Tuning a nanobody against an Archaeoglobales protein

The target was a Nitrosopumilus output domain-containing protein from Archaeoglobales, or possibly one domain of it.

Target sequence: MIEYSSPRDLVITAVKNAIKKTDPTLLKILEVHLESREGKGLDMAYENPEKFVDSMRDLFGEYSGRFFELLLIQEVKELVGFKEQPNSLKEAIEILKTYVL

Starting nanobody: DVQLVESGGGLVQPGGSLRLSCAASGRTISTLASGWFRQAPGKEREFVVAITRDGRTKDAVSLEGRFTISRDNAKNTVYLQINSLRPEDTAVYYCASEEVRSRYIRIAPNRFQYWGQGTLVTVSS

The predicted pose of the binder on its target:
């Protein structure tokens, strides 16, 4: 069965892809952090991208947090197929919503 | 496998209307999401309009609602109605389709699996 992703599922997949490209063990650490701090899962990246980026910065530090944001932006771009070059996860999600029907 | 064949292109006057057809074979269009793209000389292929399996539609905002997609399942055909034609609408128009299991589609060109050969629409200046 072909998996067809909602906008939310596309973003969750992008988060998983970005983390796996650096260190797959960090995925569980991120999930625990989001649950303990916000009561949320990876879908927070779709629902509140700015707060998700803040959480990544808090967990990984400002430099590494920004690095993961950039990787995540690129993963969203690749999964959706848009050509724009956003500078923030929030902007990437806004663009995604114009490309998914 | 799916084949798509566009027809209906030609030379039209500004302000005119045109309906393009995209006859599908190999699968019923009720199992597909479909869309229209266009490519003007020297430009990138751009999104025009799409329709999901469940009939929701989206058009490019820059086209000001002048482009409407529809389909006829009995004829296994997708249509593009173009109204108020302008010289800048001159392009090769492509029908595209994607097999999907979900309500959602991605409208970027690289997400569509099947493409027609294109039909040329020329709007005289």
């Amino acid at each position: 069965m072909i998996e067809y992703s909602s906008p939310r599922d596309l973003v969750i997949t992008a988060v998983k892809n970005a983390i796996k490209k650096t260190d797959p063990t960090l995925l569980k650490i991120l999930e625990v952090h989001l649950e303990s701090r916000e009561g949320k899962g990876l879908d927070m990246a779709y629902e509140n991208p700015e707060k998700f980026v803040d959480s990544m910065r808090d967990l990984f530090g400002e430099y590494s947090g920004r690095f993961f944001e950039l990787l995540l932006i690129q993963e969203v771009k690749e999964l959706v197929g848009f050509k724009e070059q956003p500078n923030s996860l929030k902007e990437a999600i806004e663009i995604l919503k114009t490309y998914v029907l | 496998d799916v084949q798509l064949v566009e027809s209906g292109g030609g030379l039209v006057q500004p302000g005119g209307s045109l309906r393009l057809s995209c006859a599908a074979s190999g699968r019923t269009i009720s199992t597909l999401a479909s869309g229209w793209f266009r490519q003007a000389p020297g430009k990138e292929r751009e999104f025009v309009v799409a329709i999901t399996r469940d009939g929701r539609t989206k058009d490019a905002v820059s086209l000001e609602g002048r482009f409407t997609i529809s389909r006829d399942n009995a004829k296994n055909t997708v249509y593009l109605q173009i109204n108020s034609l302008r010289p800048e609408d001159t392009a090769v128009y492509y029908c595209a389709s994607e097999e999907v299991r979900s309500r959602y589609i991605r409208i970027a060109p690289n997400r569509f699996q099947y493409w027609g050969q294109g039909t040329l629409v020329t709007v005289s200046s």

The site combined helical target residues (P7, L10, E78 to V80, K97 to Y99) with loop residues (E3 to S6, G81, K83, V100, L101). Numbering runs sequentially along each chain, without an antibody scheme. All structures and outcomes here were computed, and none was measured.

Each mutant was compared with its parent, the best design up to then. The starting nanobody had no reliably modelled position on the target.

Once Y104L was introduced in the binder's CDR3 loop, predicted binding weakened. Leucine replaced an aromatic ring with a smaller hydrophobic group, but neither version docked convincingly, so contacts could not explain the loss.

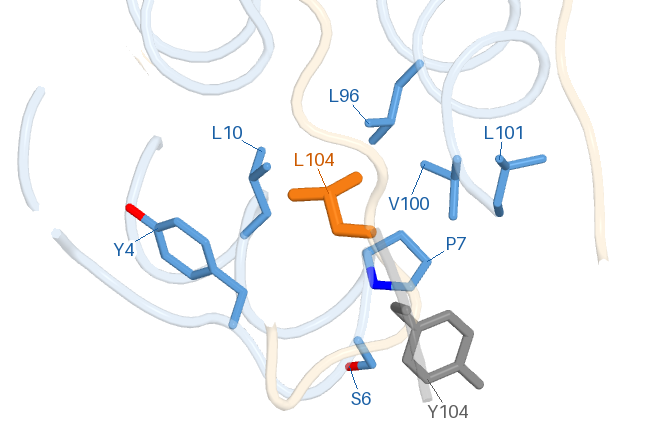
Y104L near target Y4, P7, L10 and V100, with the old side chain gray, the new one orange and target residues blue. The close-ups each come from a single predicted structure, whose polar contacts are dashed; the text counts only contacts that most of the models share.

The T52I mutant, in CDR2, was predicted to engage the target less strongly than the parent. It traded a hydroxyl for hydrophobic bulk, and its placement remained uncertain.

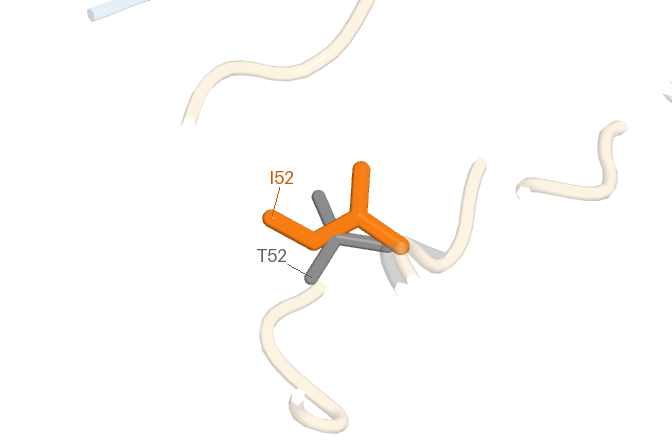
T52I, with the old binder overlaid on the new pose and no target residue close enough to draw.

I107T seemed to hurt predicted binding. It made this CDR3 position smaller and more polar, again without a dependable pose.

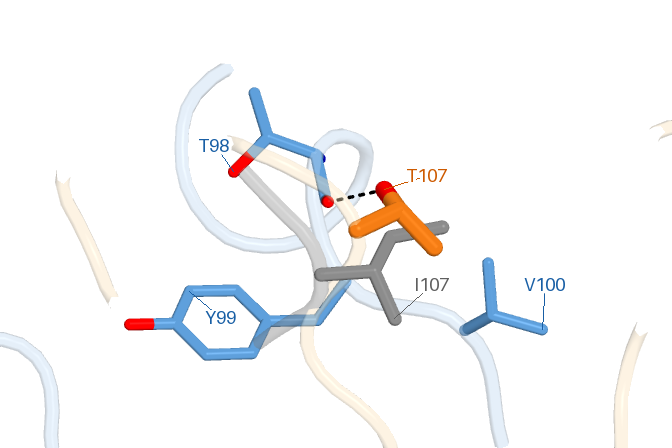
I107T near target T98, Y99 and V100, with the old binder overlaid on the new pose.

With A108P next door, the nanobody became a weaker binder in the model. Proline restricts the backbone, but there was no settled interface to show whether that mattered.

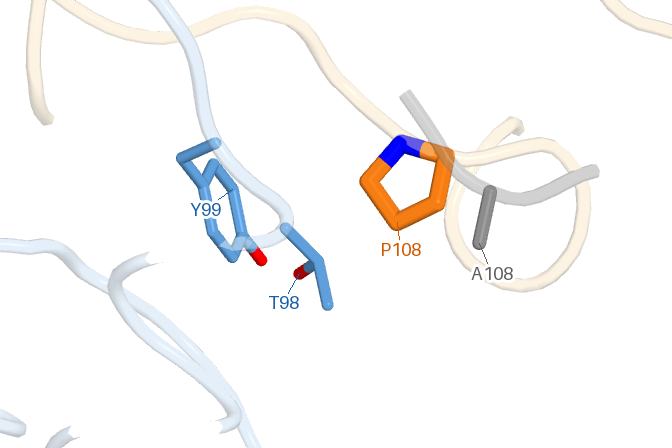
A108P near target T98 and Y99, with the old binder overlaid on the new pose.

The Y104F mutant was expected to bind less strongly than the parent. Keeping the ring and dropping its hydroxyl left the docking unresolved.

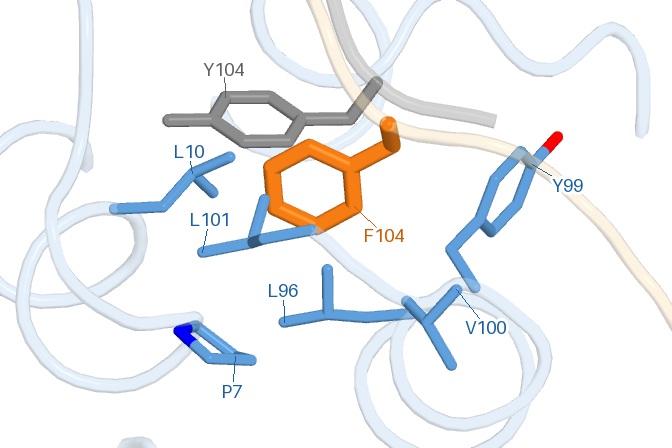
Y104F near target P7, L10 and V100, with the old binder overlaid on the new pose.

Y104E appeared to hurt computed binding. A negative charge in place of the ring brought no trustworthy contacts.

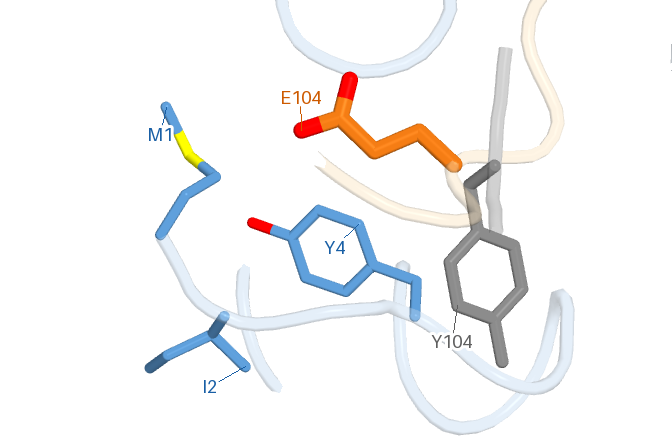
Y104E near target M1, I2 and Y4, with the old binder overlaid on the new pose.

Once R56S was made in CDR2, predicted affinity fell. A long, positive side chain became short and neutral, and the pose stayed in doubt.

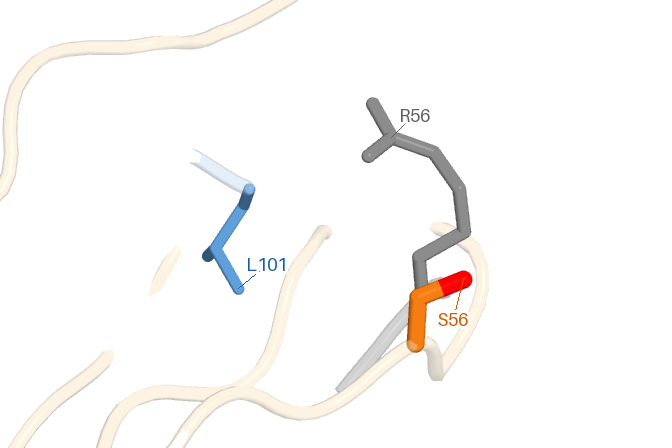
R56S near target L101.

The S102L mutant held the target less strongly in the model. It added hydrophobic bulk to CDR3 without settling the docking. The starting sequence remained the parent.

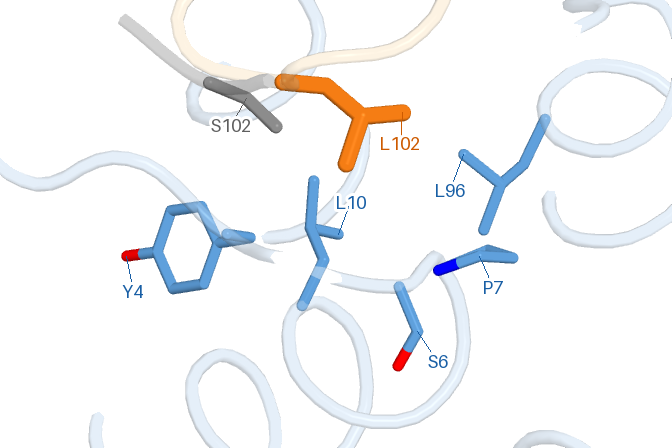
S102L near target Y4, P7 and L10, with the old binder overlaid on the new pose.

I105V seemed to help predicted binding, and the mutant became the parent. A credible pose now appeared, with binder V105 resting against target L101 and their backbones hydrogen bonded. Valine is one carbon smaller than isoleucine, which may have let the backbones approach.

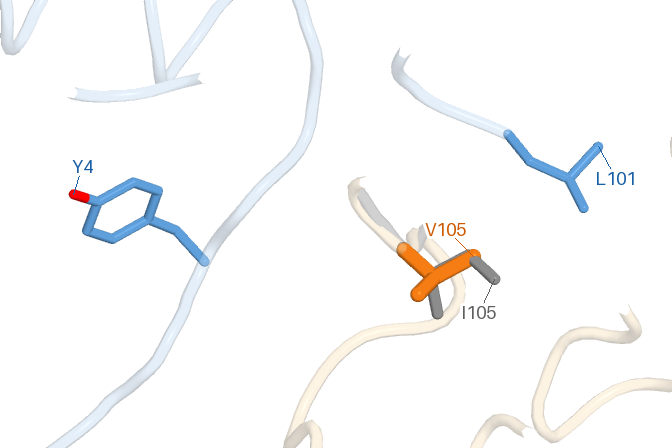
I105V near target Y4 and L101.

Once R56Y, S102G and V105I were introduced together, predicted binding became far weaker. In the parent, R56 grazed target L101, S102 bonded to the target's Y4 backbone and touched S5, and V105 paired with L101. The mutant lost that defined pose. Restoring isoleucine was a plausible cause, though it was not isolated here.

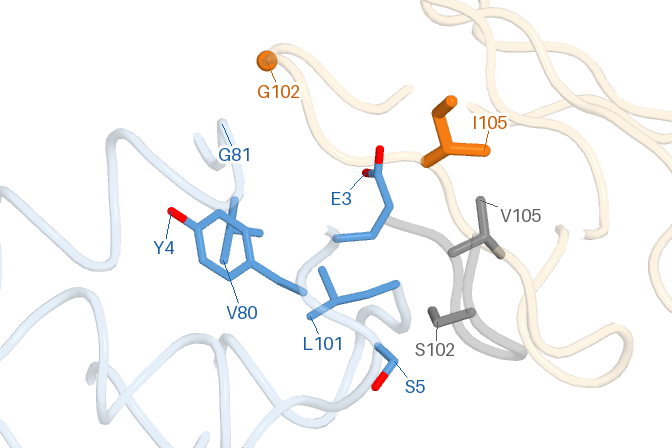
V105I and S102G near target Y4, S5 and L101.

The mutant combining R56Q, R101K and Y104P was predicted to engage far less strongly than the parent. Besides R56's light contact, binder R101 had lain against target M1 to E3, and Y104 against S5 to P7 and V100. No reliable pose survived. Proline may have distorted CDR3, but any of the mutations could have contributed.

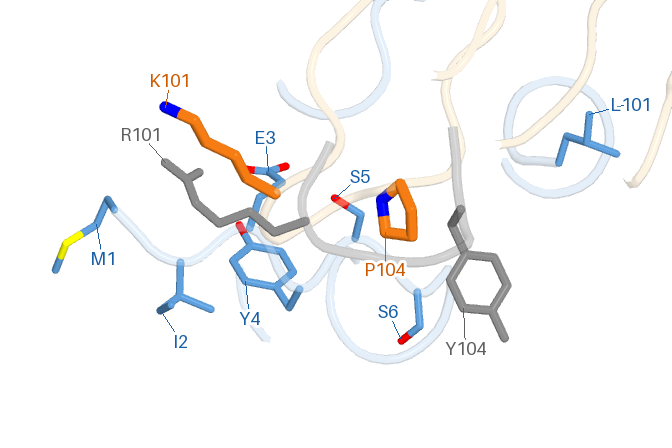
Y104P and R101K near target M1 to S6, with the mutant overlaid on the parent's pose.

N110D, in CDR3, seemed to hurt predicted binding badly. The asparagine had only brushed target G81, yet with aspartate the docking became uncertain. So slight a contact did not explain so large a loss.

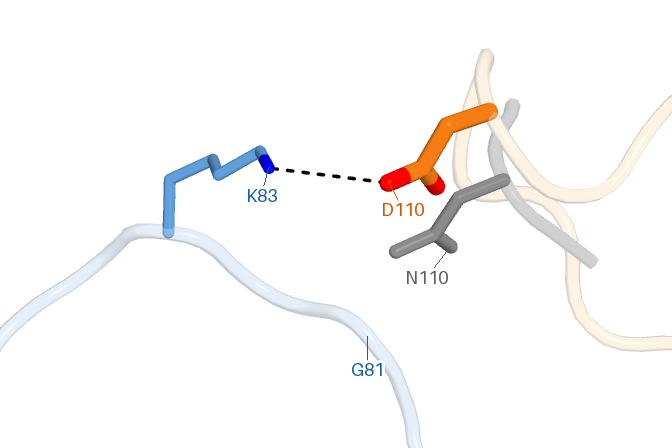
N110D near target G81 and K83.

With R111K in CDR3, the nanobody became a far tighter binder in the model, and this mutation was carried forward. Lysine kept arginine's hydrogen bond to the target's E78 backbone and added contact with V80. Its slimmer tip may have let the chain settle against the valine while retaining a positive charge.

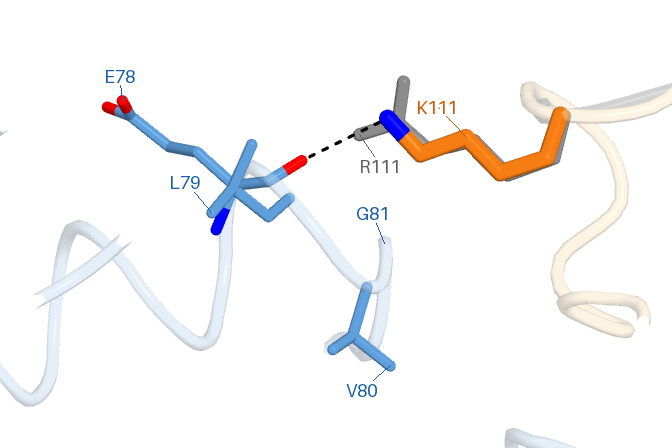
R111K near target E78 to G81.

Y104L, made on this new parent, gave a mutant predicted to bind far less strongly. Tyrosine had covered target Y4 to P7 and V100. Leucine gave up S5 but reached L10 and formed a backbone hydrogen bond with Y4, while binder R56 gained a bond to the L101 backbone. These mostly added contacts did not account for the drop.

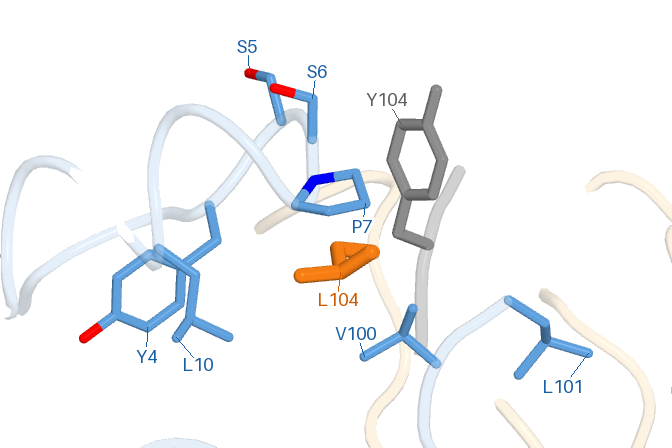
Y104L near target Y4 to P7, L10 and V100.

S102G, Y104L and I107L together seemed to help predicted binding, and all entered the parent. Glycine lost serine's bond to target Y4 and its contact with S5, only skimming E3 and Y4. L104 made the same contacts as in the single mutant. L107 kept isoleucine's backbone bond and packing with target Y99 and extended to V100 and L101.

Elsewhere, binder V105 stopped packing against target L101, R56 both leaned on it and bonded to its backbone, and K58 bonded to the K97 backbone. Since Y104L alone had fared poorly, the gain needed at least one of its partners. Glycine's flexibility or L107's wider hydrophobic reach might have accommodated it.

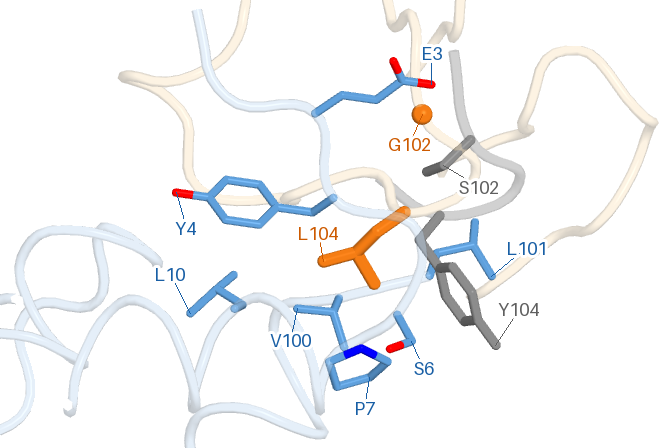
Y104L and S102G near target E3, Y4, P7, L10 and V100.

Once N110D was introduced into this parent, predicted binding was neither tighter nor weaker, and the mutation was not kept. Both residues merely grazed target G81. The contrast with the earlier N110D mutant suggested that tolerance for this charge depended on the rest of the binder.

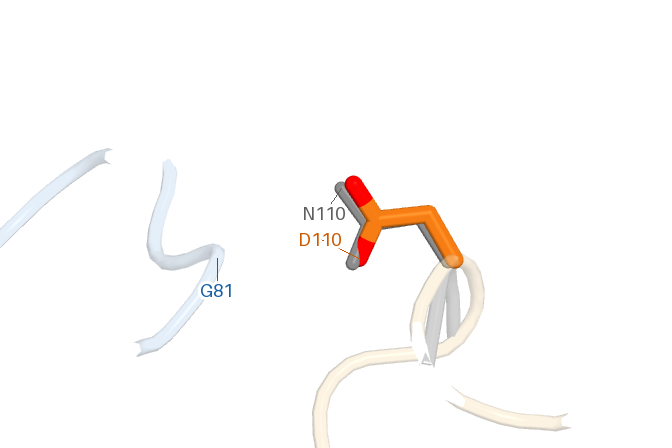
N110D near target G81.

The T52S mutant was predicted to engage more strongly and became the parent. Serine sat against target L101 just as threonine had, so the contacts offered no clear reason. Losing a methyl group may have eased crowding, consistent with bulkier isoleucine faring worse earlier, albeit in an uncertain pose.

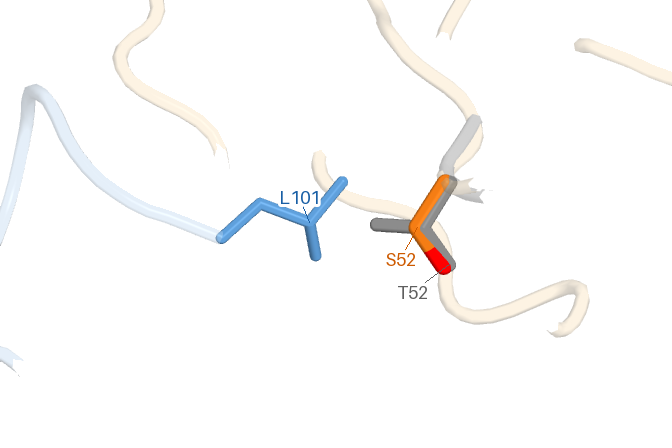
T52S near target L101.

L104F seemed to hurt predicted binding. Phenylalanine touched the same target residues as leucine but lost the backbone bond to Y4. Binder R103 also lost its Y4 bond and S5 contact, and R106 left target L10, although G102 gained a bond to E3. The rigid ring may have pushed this stretch of CDR3 out of alignment.

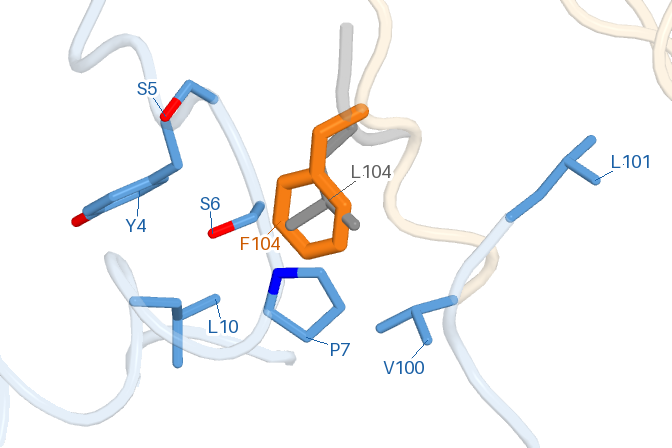
L104F near target Y4 to P7, L10 and V100.

With V105T, R106G and L107E together, the nanobody became a far weaker binder in the model and had no dependable pose. V105 had paired with the target's L101 backbone, R106 had touched L10 and bonded to the L79 backbone, and L107 had covered Y99 to L101. Putting polar and charged groups by hydrophobic residues while removing arginine's side chain probably undermined the interface, though the effects could not be separated.

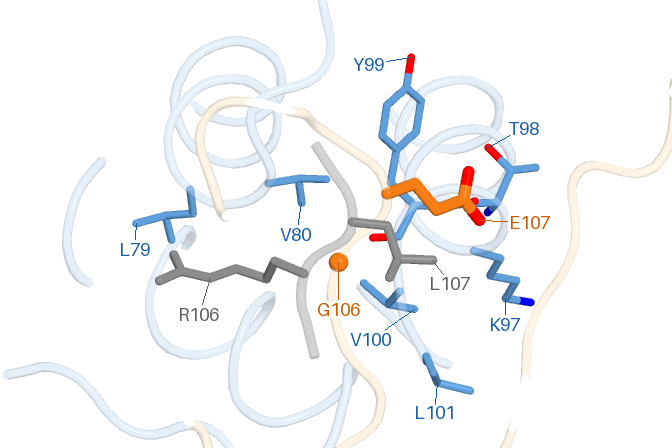
L107E and R106G near target L79 and Y99 to L101, with the mutant overlaid on the parent's pose.

The best design carried T52S, S102G, Y104L, I105V, I107L and R111K. It had a confidently modelled interface and far better predicted binding than the start.

Final nanobody: DVQLVESGGGLVQPGGSLRLSCAASGRTISTLASGWFRQAPGKEREFVVAISRDGRTKDAVSLEGRFTISRDNAKNTVYLQINSLRPEDTAVYYCASEEVRGRLVRLAPNKFQYWGQGTLVTVSS

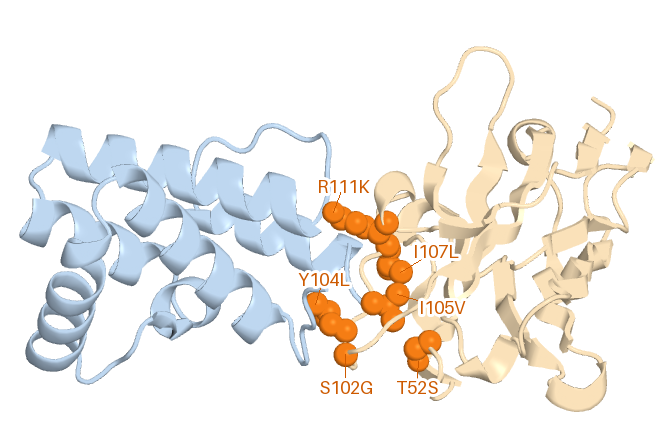
The final complex, with the target pale blue, the binder pale orange and the mutated side chains as orange spheres.

For this target, the predictions favor a CDR3 that pairs backbone to backbone with both ends of the chain: binder R103 and L104 with target Y4, V105 with L101, and L107 with Y99. They favor valine over isoleucine at 105, and leucine at 104 against target P7, L10 and V100, though only in the company of G102 and L107. Leucine at 107 offers hydrophobic contact with Y99 to L101, with a small A108 beside G81 and Y99.

Around that core, the models favor a small serine at 52 and long, positive side chains that reach the target's backbone: R56 to L101, K58 to K97 and V100, and R106 to L79. Binder R101 rests against target E3, and framework E44 forms a salt bridge with K83, though neither was tested alone. Lysine is preferred at 111, even though it was not among the final modelled contacts. The predictions argue against extra bulk at 52 or 105, phenylalanine at 104 in the final loop, and replacing 105 to 107 together with threonine, glycine and glutamate.